# Mutations in an antibody Fv against a DUF6881 domain-containing protein

The site on this DUF6881 domain-containing protein from Pseudomonadota posed a mixed chemical problem. Acidic loops lay beside aromatic and aliphatic side chains, so a binder had to cover nonpolar surface without burying charges unpaired. Every structure and binding effect described here was a computational prediction, not a measurement.

Target sequence: MRFLKVKWNHAHADEPHLIFQEVDGGSWETRKVELFKGGAVCGYASKAADVGDSILSDQPIPSIEAINASGEFDAEPITQEAFERVWVWAINAQGLQA

Starting Fv: VH: QVQLVQSGAEVKKPGASVKVSCKASGYTFTDFTINWVRQATGQGLEWMGWMNLYSGGTGYAQKFQGRVTMTRNTSISTAYMELSSLRSEDTAVYYCARGVIPYFVPRPHRKGVWGQGTTVTVSS VL: QSVLTQPPSVSAAPGQKVTISCSGSSSNIGSNGVYWYQQLPGTAPKLLIYSAKRRQSGIPDRFSGSKSGTSATLGITGLQTGDEADYYCGTRDDGGTRVMVFGGGTKLTVL

A model of the two together, with the target as the first chain:
Amino acid sequence: MRFLKVKWNHAHADEPHLIFQEVDGGSWETRKVELFKGGAVCGYASKAADVGDSILSDQPIPSIEAINASGEFDAEPITQEAFERVWVWAINAQGLQA
Amino acid sequence: QVQLVQSGAEVKKPGASVKVSCKASGYTFTDFTINWVRQATGQGLEWMGWMNLYSGGTGYAQKFQGRVTMTRNTSISTAYMELSSLRSEDTAVYYCARGVIPYFVPRPHRKGVWGQGTTVTVSS
Amino acid sequence: QSVLTQPPSVSAAPGQKVTISCSGSSSNIGSNGVYWYQQLPGTAPKLLIYSAKRRQSGIPDRFSGSKSGTSATLGITGLQTGDEADYYCGTRDDGGTRVMVFGGGTKLTVL
């Protein structure tokens, strides 16, 4: 398992700016959290469920070097613990919206 | 206008090879995978394999291991599927199909995009 | 021998509703998003539904999808004669190299 924090550099009002990903040894995304600018949860996804506008990729996740090549994204590795904090926070935030 | 345009119909003898092309337009070719799927007359869909168009990595269905080769030429946005040692059972329509969900951002090209199909007939 | 099981055919009158089931396993439908395709005679498959419940842009809302456990369902309301087609479910299977698997297809007849 590897864990990524991806900043998406864009000017759209309704797209996430920050994407957190859990990626398995085959490069498949297994969990994802997407945040709007300012930190509001856009959605989250896992193999069990997808919530909001977030869906797991049906394609392998590229290397960090490839993600960063265009300058549109700024990806960096993060710890499992950092990802889990964001994941738990996102699930609780979306659950309270109901 | 996102589309995949495939090469024309082929007639082959048993034991020959066929190479089908799939040219993409209207999107960034390397941002998506290409899947190859075939369908014999009156039959269902059969997945043959896929290619990561950025890296060139492939995954083949076990049934086709050793007979199928998938390649691409990124400079002309074209993917290829070559099937060797053809048999009459390989008579089918062959489709290329793009991945639906971008691999790290779910934006705005969440579309099912299929080529028009290429009929390959294998007869003695 | 499709990995996913669909009924071979379903039928209903114009204006009515049908459902098409797709049964799989924990390694495919139970763990992955589900695609639904419409195939009109002589044409390539057309995506209707992805991720079990999400309609592709341009697909009418009388098409709907859901999944529960290892089964998925396509629902079609307000049936039209133009809906006569073969319908396929598809998903990835976690076994091996994450291969794509399809149902055997369901022929919908609008009587």
């Amino acid at each position: 398992m590897r864990f990524l924090k991806v900043k998406w550099n864009h000017a759209h009002a309704d797209e996430p700016h920050l994407i957190f990903q859990e990626v398995d040894g085959g490069s498949w995304e297994t969990r994802k959290v997407e945040l709007f600018k300012g930190g509001a949860v856009c959605g989250y996804a896992s193999k069990a469920a997808d919530v909001g506008d977030s869906i797991l990729s049906d394609q392998p996740i590229p290397s960090i070097e490839a993600i960063n090549a265009s300058g549109e994204f700024d990806a960096e590795p993060i710890t499992q613990e950092a990802f889990e904090r964001v994941w738990v926070w996102a699930i609780n935030a979306q659950g309270l919206q109901a | 206008q996102v589309q995949l345009v495939q090469s024309g119909a082929e007639v082959k003898k048993p034991g020959a090879s066929v190479k089908v092309s799939c040219k993409a337009s209207g999107y960034t070719f390397t941002d998506f995978t290409i899947n190859w799927v075939r369908q014999a007359t009156g039959q269902g869909l059969e997945w043959m394999g896929w290619m990561n168009l950025y890296s060139g990595g492939t995954g083949y269905a076990q049934k086709f291991q050793g007979r199928v080769t998938m390649t691409r030429n990124t400079s002309i946005s074209t993917a290829y599927m070559e099937l060797s040692s053809l048999r009459s059972e390989d008579t089918a329509v062959y489709y290329c199909a793009r991945g639906v969900i971008p691999y790290f951002v779910p934006r705005p090209h969440r579309k099912g995009v299929w080529g028009q199909g290429t009929t390959v007939t294998v007869s003695s | 021998q499709s990995v996913l099981t669909q009924p071979p055919s379903v039928s209903a009158a114009p204006g009515q509703k049908v459902t098409i089931s797709c049964s799989g396993s924990s390694s495919n439908i139970g763990s992955n998003g589900v695609y639904w395709y419409q195939q009109l005679p002589g044409t390539a498959p057309k995506l209707l539904i992805y991720s079990a419940k999400r309609r592709q842009s341009g697909i009418p809302d009388r098409f709907s999808g859901s999944k529960s456990g290892t089964s998925a369902t396509l629902g079609i309301t307000g049936l039209q004669t133009g809906d006569e087609a073969d319908y396929y479910c598809g998903t990835r299977d976690d076994g091996g190299t994450r291969v794509m698997v399809f149902g055997g297809g369901t022929k919908l007849t609008v009587l």

Binder residues carry the prefix H: (heavy) or L: (light), and target residues carry none. Numbering is sequential along each chain. Each candidate was compared with its parent, the best design up to that point.

## Tryptophan in place of L:Arg98

The candidate with tryptophan in place of L:Arg98 was predicted to bind about as strongly as the parent and was not kept. Both side chains lay against Trp28. The mutation removed a positive charge near Lys47, but L:Arg92 now approached that lysine, possibly offsetting the relief.

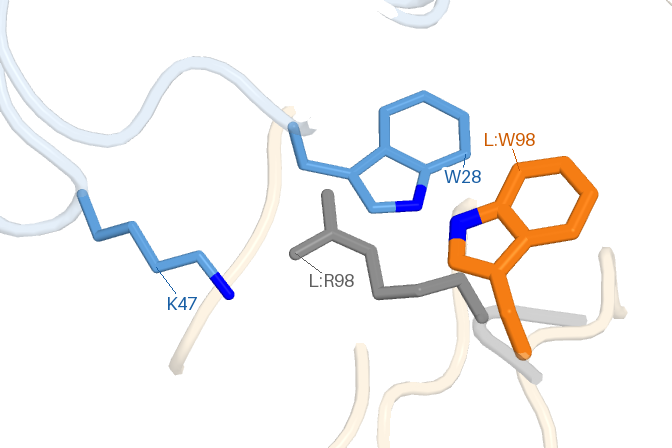
Tryptophan (orange) in place of L:Arg98 (gray), with target residues Trp28 and Lys47 (blue). Dashes in these pictures mark polar contacts in a single prediction; the text goes by what most predictions agree on, which may be fewer bonds.

## Aspartate in place of H:Tyr54, leucine in place of H:Tyr103 and threonine in place of L:Tyr50

These three mutations amounted to a large downgrade in predicted binding and were discarded. In the parent, H:Tyr54 had covered Ala66, H:Tyr103 had covered Ile61 and Pro62, and L:Tyr50 had covered Ile55. The candidate could not be placed reliably on the target, so lost aromatic packing was only a plausible cause.

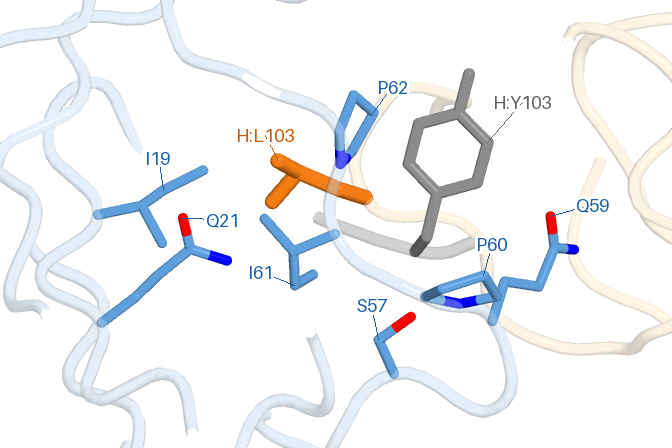
Leucine in place of H:Tyr103, with Ile61 and Pro62.

## Serine in place of H:Val105

Serine in place of H:Val105 left the Fv a stronger predicted binder and was carried forward. Valine had only grazed Trp8, Lys32 and Glu34, and serine similarly brushed Trp8 and Glu15, while H:Phe104 gained packing against Gln21. These sparse contacts explained little, although a polar residue may have suited the charged surroundings better.

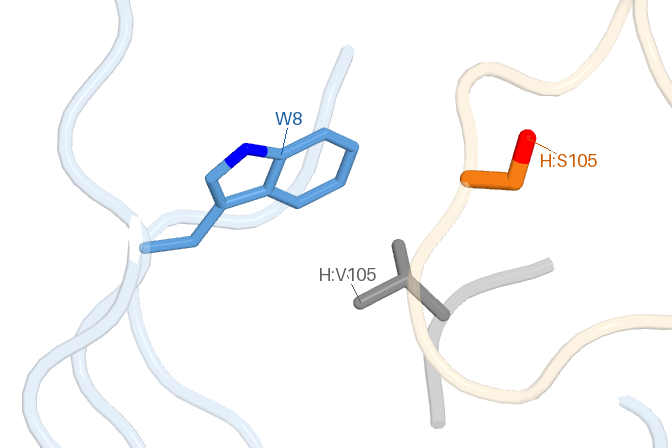
Serine in place of H:Val105 near Trp8, with the parent overlaid on the new pose.

## Phenylalanine in place of H:Tyr103, proline in place of H:Arg107 and histidine in place of L:Arg54

Introduced into the parent, these mutations produced a loss in predicted binding and were dropped. Proline made no lasting contact, forfeiting the salt bridges of H:Arg107 to Glu15, Glu34 and Asp53. L:His54 hydrogen-bonded to Asp50, where arginine had paired with Asp50 and Asp53. The ring at H:103 moved from Ile61 and Pro62 to Ile67 and Phe73. Lost charge pairing was a likely cause, but no mutation was isolated.

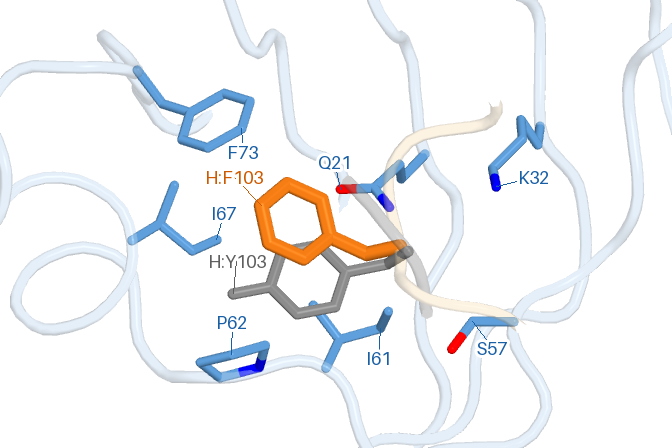
Phenylalanine in place of H:Tyr103, with Ile61, Pro62, Ile67 and Phe73.

## Tryptophan in place of H:Tyr103

With tryptophan in place of H:Tyr103, the Fv was predicted to bind about as well as the parent, which was retained. The indole kept Ile61 and Pro62 and also reached Val6, Ile67 and Phe73. However, H:Phe104 left Val6, Ile19 and Gln21 for Trp8, suggesting that packing had mostly been redistributed.

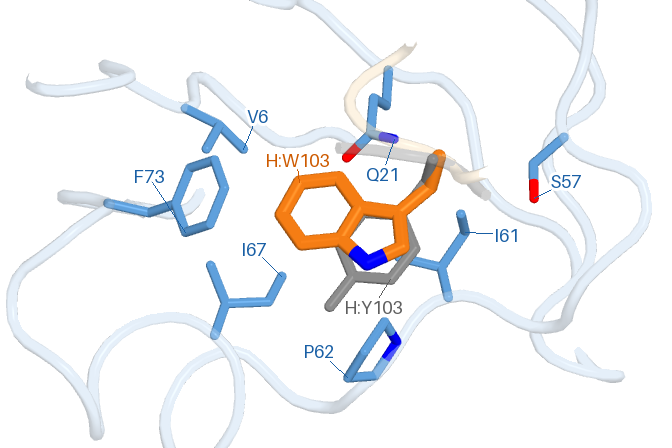
Tryptophan in place of H:Tyr103, with Val6, Ile61, Pro62, Ile67 and Phe73.

## Alanine in place of H:Thr33, valine in place of H:Ile101 and histidine in place of H:Tyr103

This combination was a downgrade in computed binding and was set aside. H:Ala33 kept its backbone hydrogen bond to Gln59 but lost the packing there. H:Val101 still touched Ile55, Ser57 and Asp58, although its backbone bonding shifted, and H:His103 still met Ile61 and Pro62. The smaller side chains may together have buried less nonpolar surface.

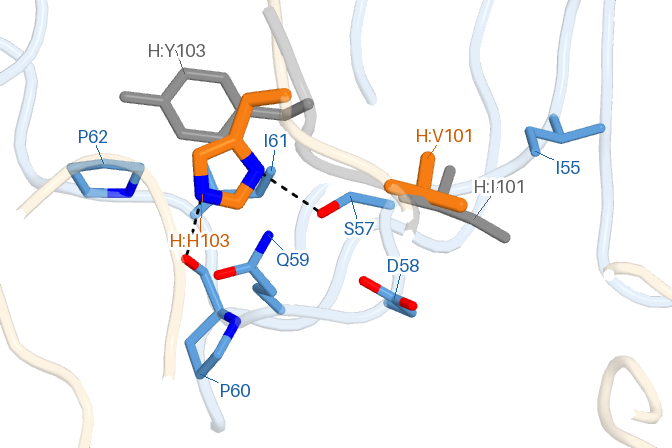
Valine in place of H:Ile101 and histidine in place of H:Tyr103, with Ile55, Asp58, Ile61 and Pro62.

## Phenylalanine in place of L:Arg92

Phenylalanine in place of L:Arg92 made a stronger predicted binder, which became the parent. Arginine had rested on Trp28, whereas the ring lay against Asp58. Packing on Gln59 passed from H:Thr33 to H:Tyr103. Arginine had formed no salt bridge, so a neutral ring may have been less costly to bury.

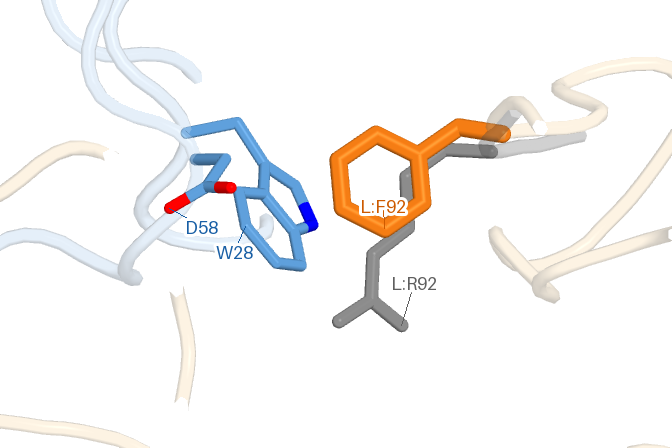
Phenylalanine in place of L:Arg92, with Trp28 and Asp58.

## Serine in place of H:Thr33, methionine in place of H:Trp50 and histidine in place of H:Ile101

Together, these mutations produced a large loss in modelled binding and were rejected. H:Thr33 had hydrogen-bonded to Gln59, H:Trp50 had covered Trp28 and Pro60, and H:Ile101 had held Ile55, Ser57 and Asp58. Their replacements made only glancing contacts, suggesting that the grip on this target loop had loosened broadly.

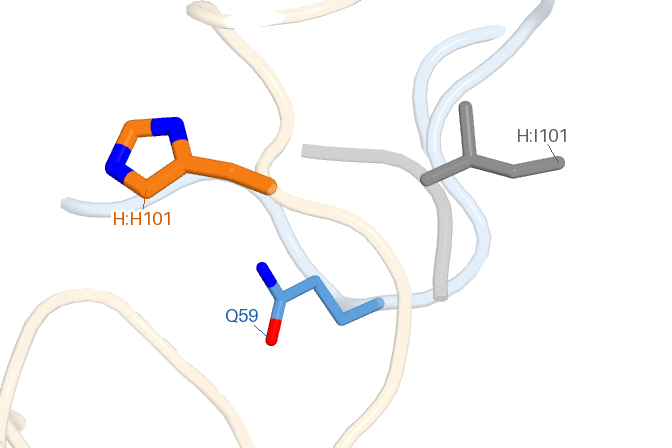
Histidine in place of H:Ile101 near Gln59, with the parent overlaid on the new pose.

## Aspartate in place of H:Ser55, tryptophan in place of H:Tyr103 and serine in place of H:Pro106

This candidate was predicted to bind more strongly than the parent, and all three mutations were carried forward. H:Trp103 kept Pro62 and exchanged Gln59 and Ile61 for Ile67 and Phe73, while H:Phe104 again moved to Trp8. H:Ser106 preserved proline's contact with Trp8 and added a hydrogen bond to Glu15. Neither residue at H:55 steadily touched the target. Tryptophan alone had been neutral in an earlier parent, and the gain could not be assigned to one mutation.

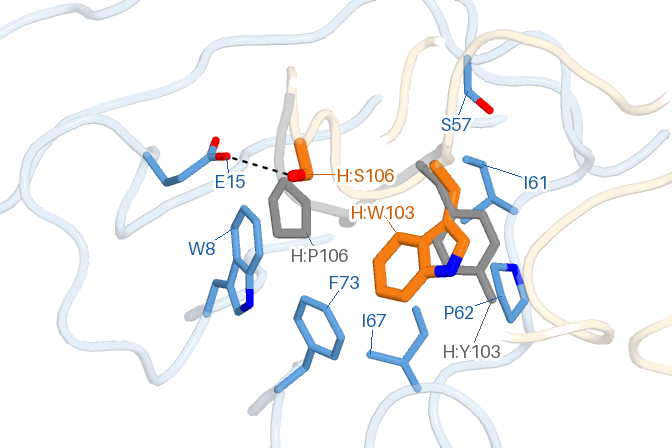
Tryptophan in place of H:Tyr103 and serine in place of H:Pro106, with Trp8, Glu15, Ile67 and Phe73.

## Histidine in place of H:Trp103

Histidine in place of H:Trp103 was a downgrade in predicted binding and was not kept. It hydrogen-bonded to Ser57 and lay against Gln59, Ile61 and Pro62, but gave up Ile67 and Phe73. H:Ile101 also lost its main-chain pairing with Asp58. New polar contacts apparently could not replace a larger, less polar ring.

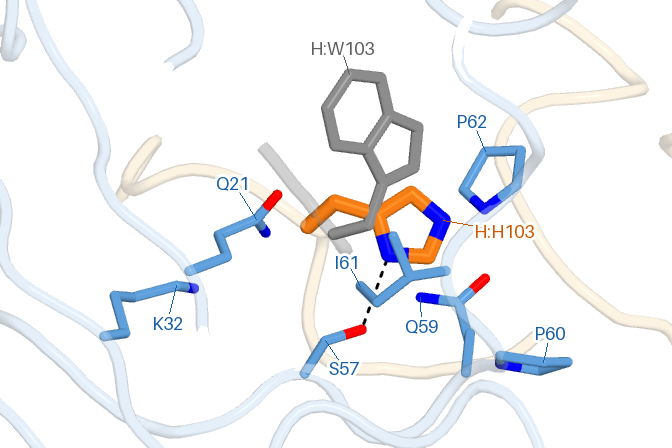
Histidine in place of H:Trp103, with Ser57, Gln59, Ile61 and Pro62.

## Glutamine in place of H:Ser105

Glutamine in place of H:Ser105 left an about equally good predicted binder, and serine stayed. In this parent, serine hydrogen-bonded to Lys32 and Glu34. Glutamine merely skimmed Trp8, while H:Trp103 gained contacts with Ile19, Lys32 and Ile61. Serine's bonds therefore seemed either dispensable or compensated.

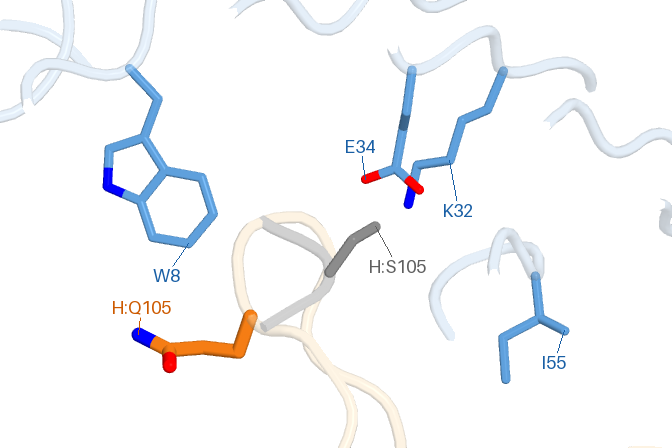
Glutamine in place of H:Ser105, with Trp8, Lys32 and Glu34.

## Glycine in place of H:Ser106

Glycine in place of H:Ser106 produced no net change in computed binding and was not adopted. The packing against Trp8 and the hydrogen bond to Glu15 faded to marginal contacts. H:Arg107 formed a salt bridge with Glu15, perhaps making up the difference.

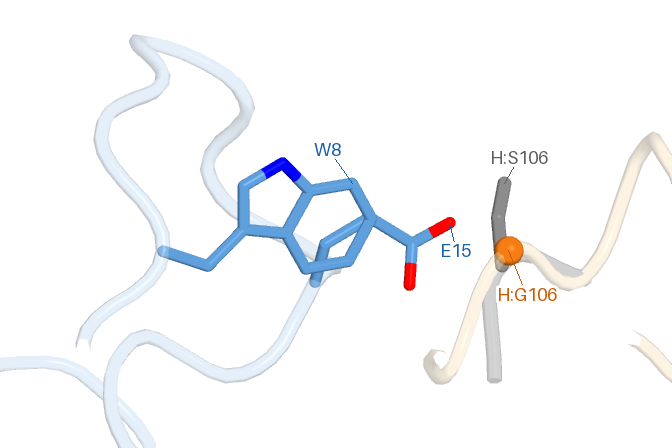
Glycine in place of H:Ser106, with Trp8 and Glu15.

## Glycine in place of H:Ile101

The candidate with glycine in place of H:Ile101 was predicted to bind more weakly and was discarded. Packing against Ile55, Ser57 and Asp58 disappeared, and backbone hydrogen bonding moved from Ser57 and Asp58 to Gln59. H:Arg110 also lost its salt bridge to Asp53. Isoleucine probably both covered the target loop and positioned the binder's backbone.

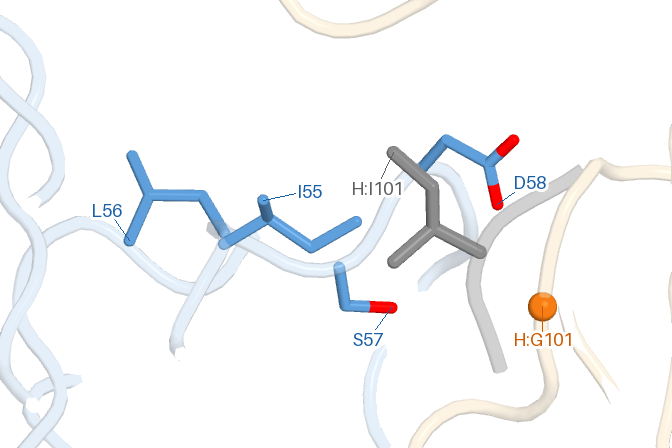
Glycine in place of H:Ile101, with Ile55, Ser57 and Asp58.

## Asparagine in place of H:Val100

Asparagine in place of H:Val100 counted as a downgrade in modelled binding, so valine stayed. The backbone hydrogen bond to Asp58 gave way to faint contact with Asp58 and Gln59, and H:Arg107 and H:Arg110 each lost an interaction with Asp53. Valine had bonded through its backbone, so its side chain may have supported the shape of CDR-H3.

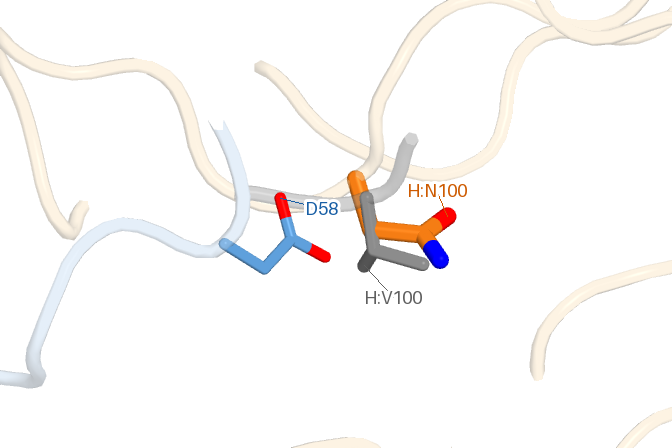
Asparagine in place of H:Val100, with Asp58.

## Phenylalanine in place of H:Tyr54

Phenylalanine in place of H:Tyr54 left a comparable predicted binder, and the parent stood. Both rings rested on Ala66, suggesting that the hydroxyl contributed little.

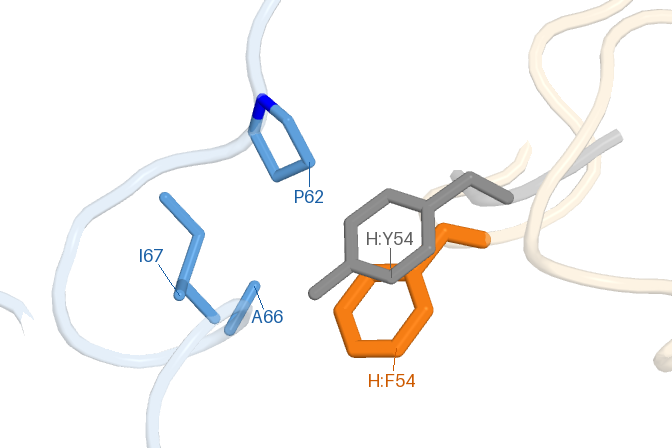
Phenylalanine in place of H:Tyr54, with Pro62, Ala66 and Ile67.

## Arginine in place of H:Pro108

Introduced into the parent, arginine in place of H:Pro108 produced no net change in predicted binding and was not retained. Proline had scarcely reached Glu15, whereas arginine lay against His12 and formed salt bridges with Asp14 and Glu15. The cost of desolvating and ordering a flexible side chain may have cancelled their benefit.

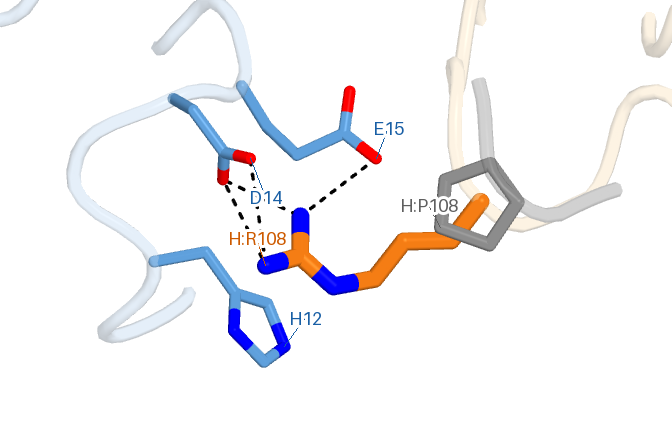
Arginine in place of H:Pro108, with His12, Asp14 and Glu15.

## Asparagine in place of H:Ile101

With asparagine in place of H:Ile101, the Fv was predicted to bind more weakly, and isoleucine was kept. Asparagine preserved packing on Ile55 and Asp58 and the main-chain pairing with Asp58, and it hydrogen-bonded to the backbone of Ile55 and Leu56. Contact with Ser57 was lost, as was a hydrogen bond from H:Thr33 to Gln59. An amide seemed a poor substitute for nonpolar bulk here.

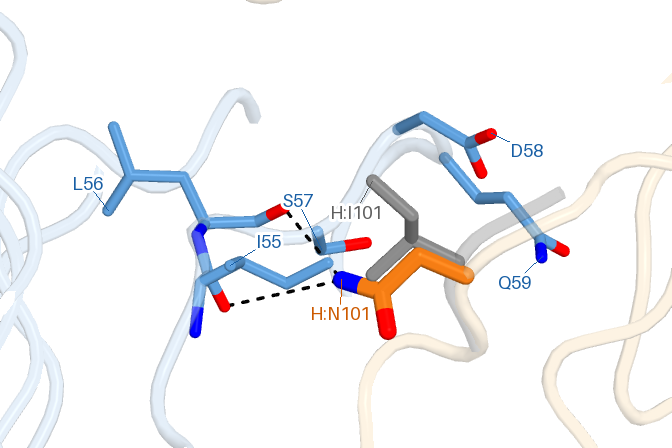
Asparagine in place of H:Ile101, with Ile55, Leu56, Ser57 and Asp58.

## The final design and the preferences of the site

The best design carried H:Asp55, H:Trp103, H:Ser105, H:Ser106 and L:Phe92. It was predicted to bind far better than the starting Fv, with a confidently modelled interface.

Final Fv: VH: QVQLVQSGAEVKKPGASVKVSCKASGYTFTDFTINWVRQATGQGLEWMGWMNLYDGGTGYAQKFQGRVTMTRNTSISTAYMELSSLRSEDTAVYYCARGVIPWFSSRPHRKGVWGQGTTVTVSS VL: QSVLTQPPSVSAAPGQKVTISCSGSSSNIGSNGVYWYQQLPGTAPKLLIYSAKRRQSGIPDRFSGSKSGTSATLGITGLQTGDEADYYCGTFDDGGTRVMVFGGGTKLTVL

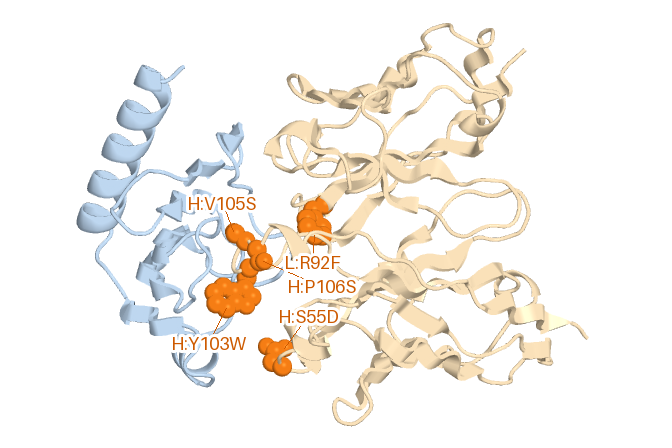
The final complex, with the target pale blue, the binder pale orange and the side chains that differ from the start as orange spheres.

The predictions favored a close fit along the target loop from Ile55 to Pro62. H:Val100 and H:Ile101 combined branched nonpolar side chains with backbone hydrogen bonds to Asp58, flanked by H:Thr33 at Gln59 and H:Trp50 at Trp28 and Pro60. Phenylalanine was preferred to arginine at L:92. The hydrophobic patch around Pro62, Ile67 and Phe73 suited a large aromatic at H:103 beside H:Phe104, and H:105 did better with a polar residue than with valine. H:Arg107, H:Arg110 and L:Arg54 met the acidic patch at Asp50 and Asp53, although none was mutated alone.

The predictions disfavored glycine or asparagine at H:101, asparagine at H:100, histidine at H:103, and combinations that stripped away several aromatic rings or paired arginines. Extra salt bridges from H:108 brought no advantage. Overall, they favored preserving nonpolar packing and backbone pairing over adding polar contacts.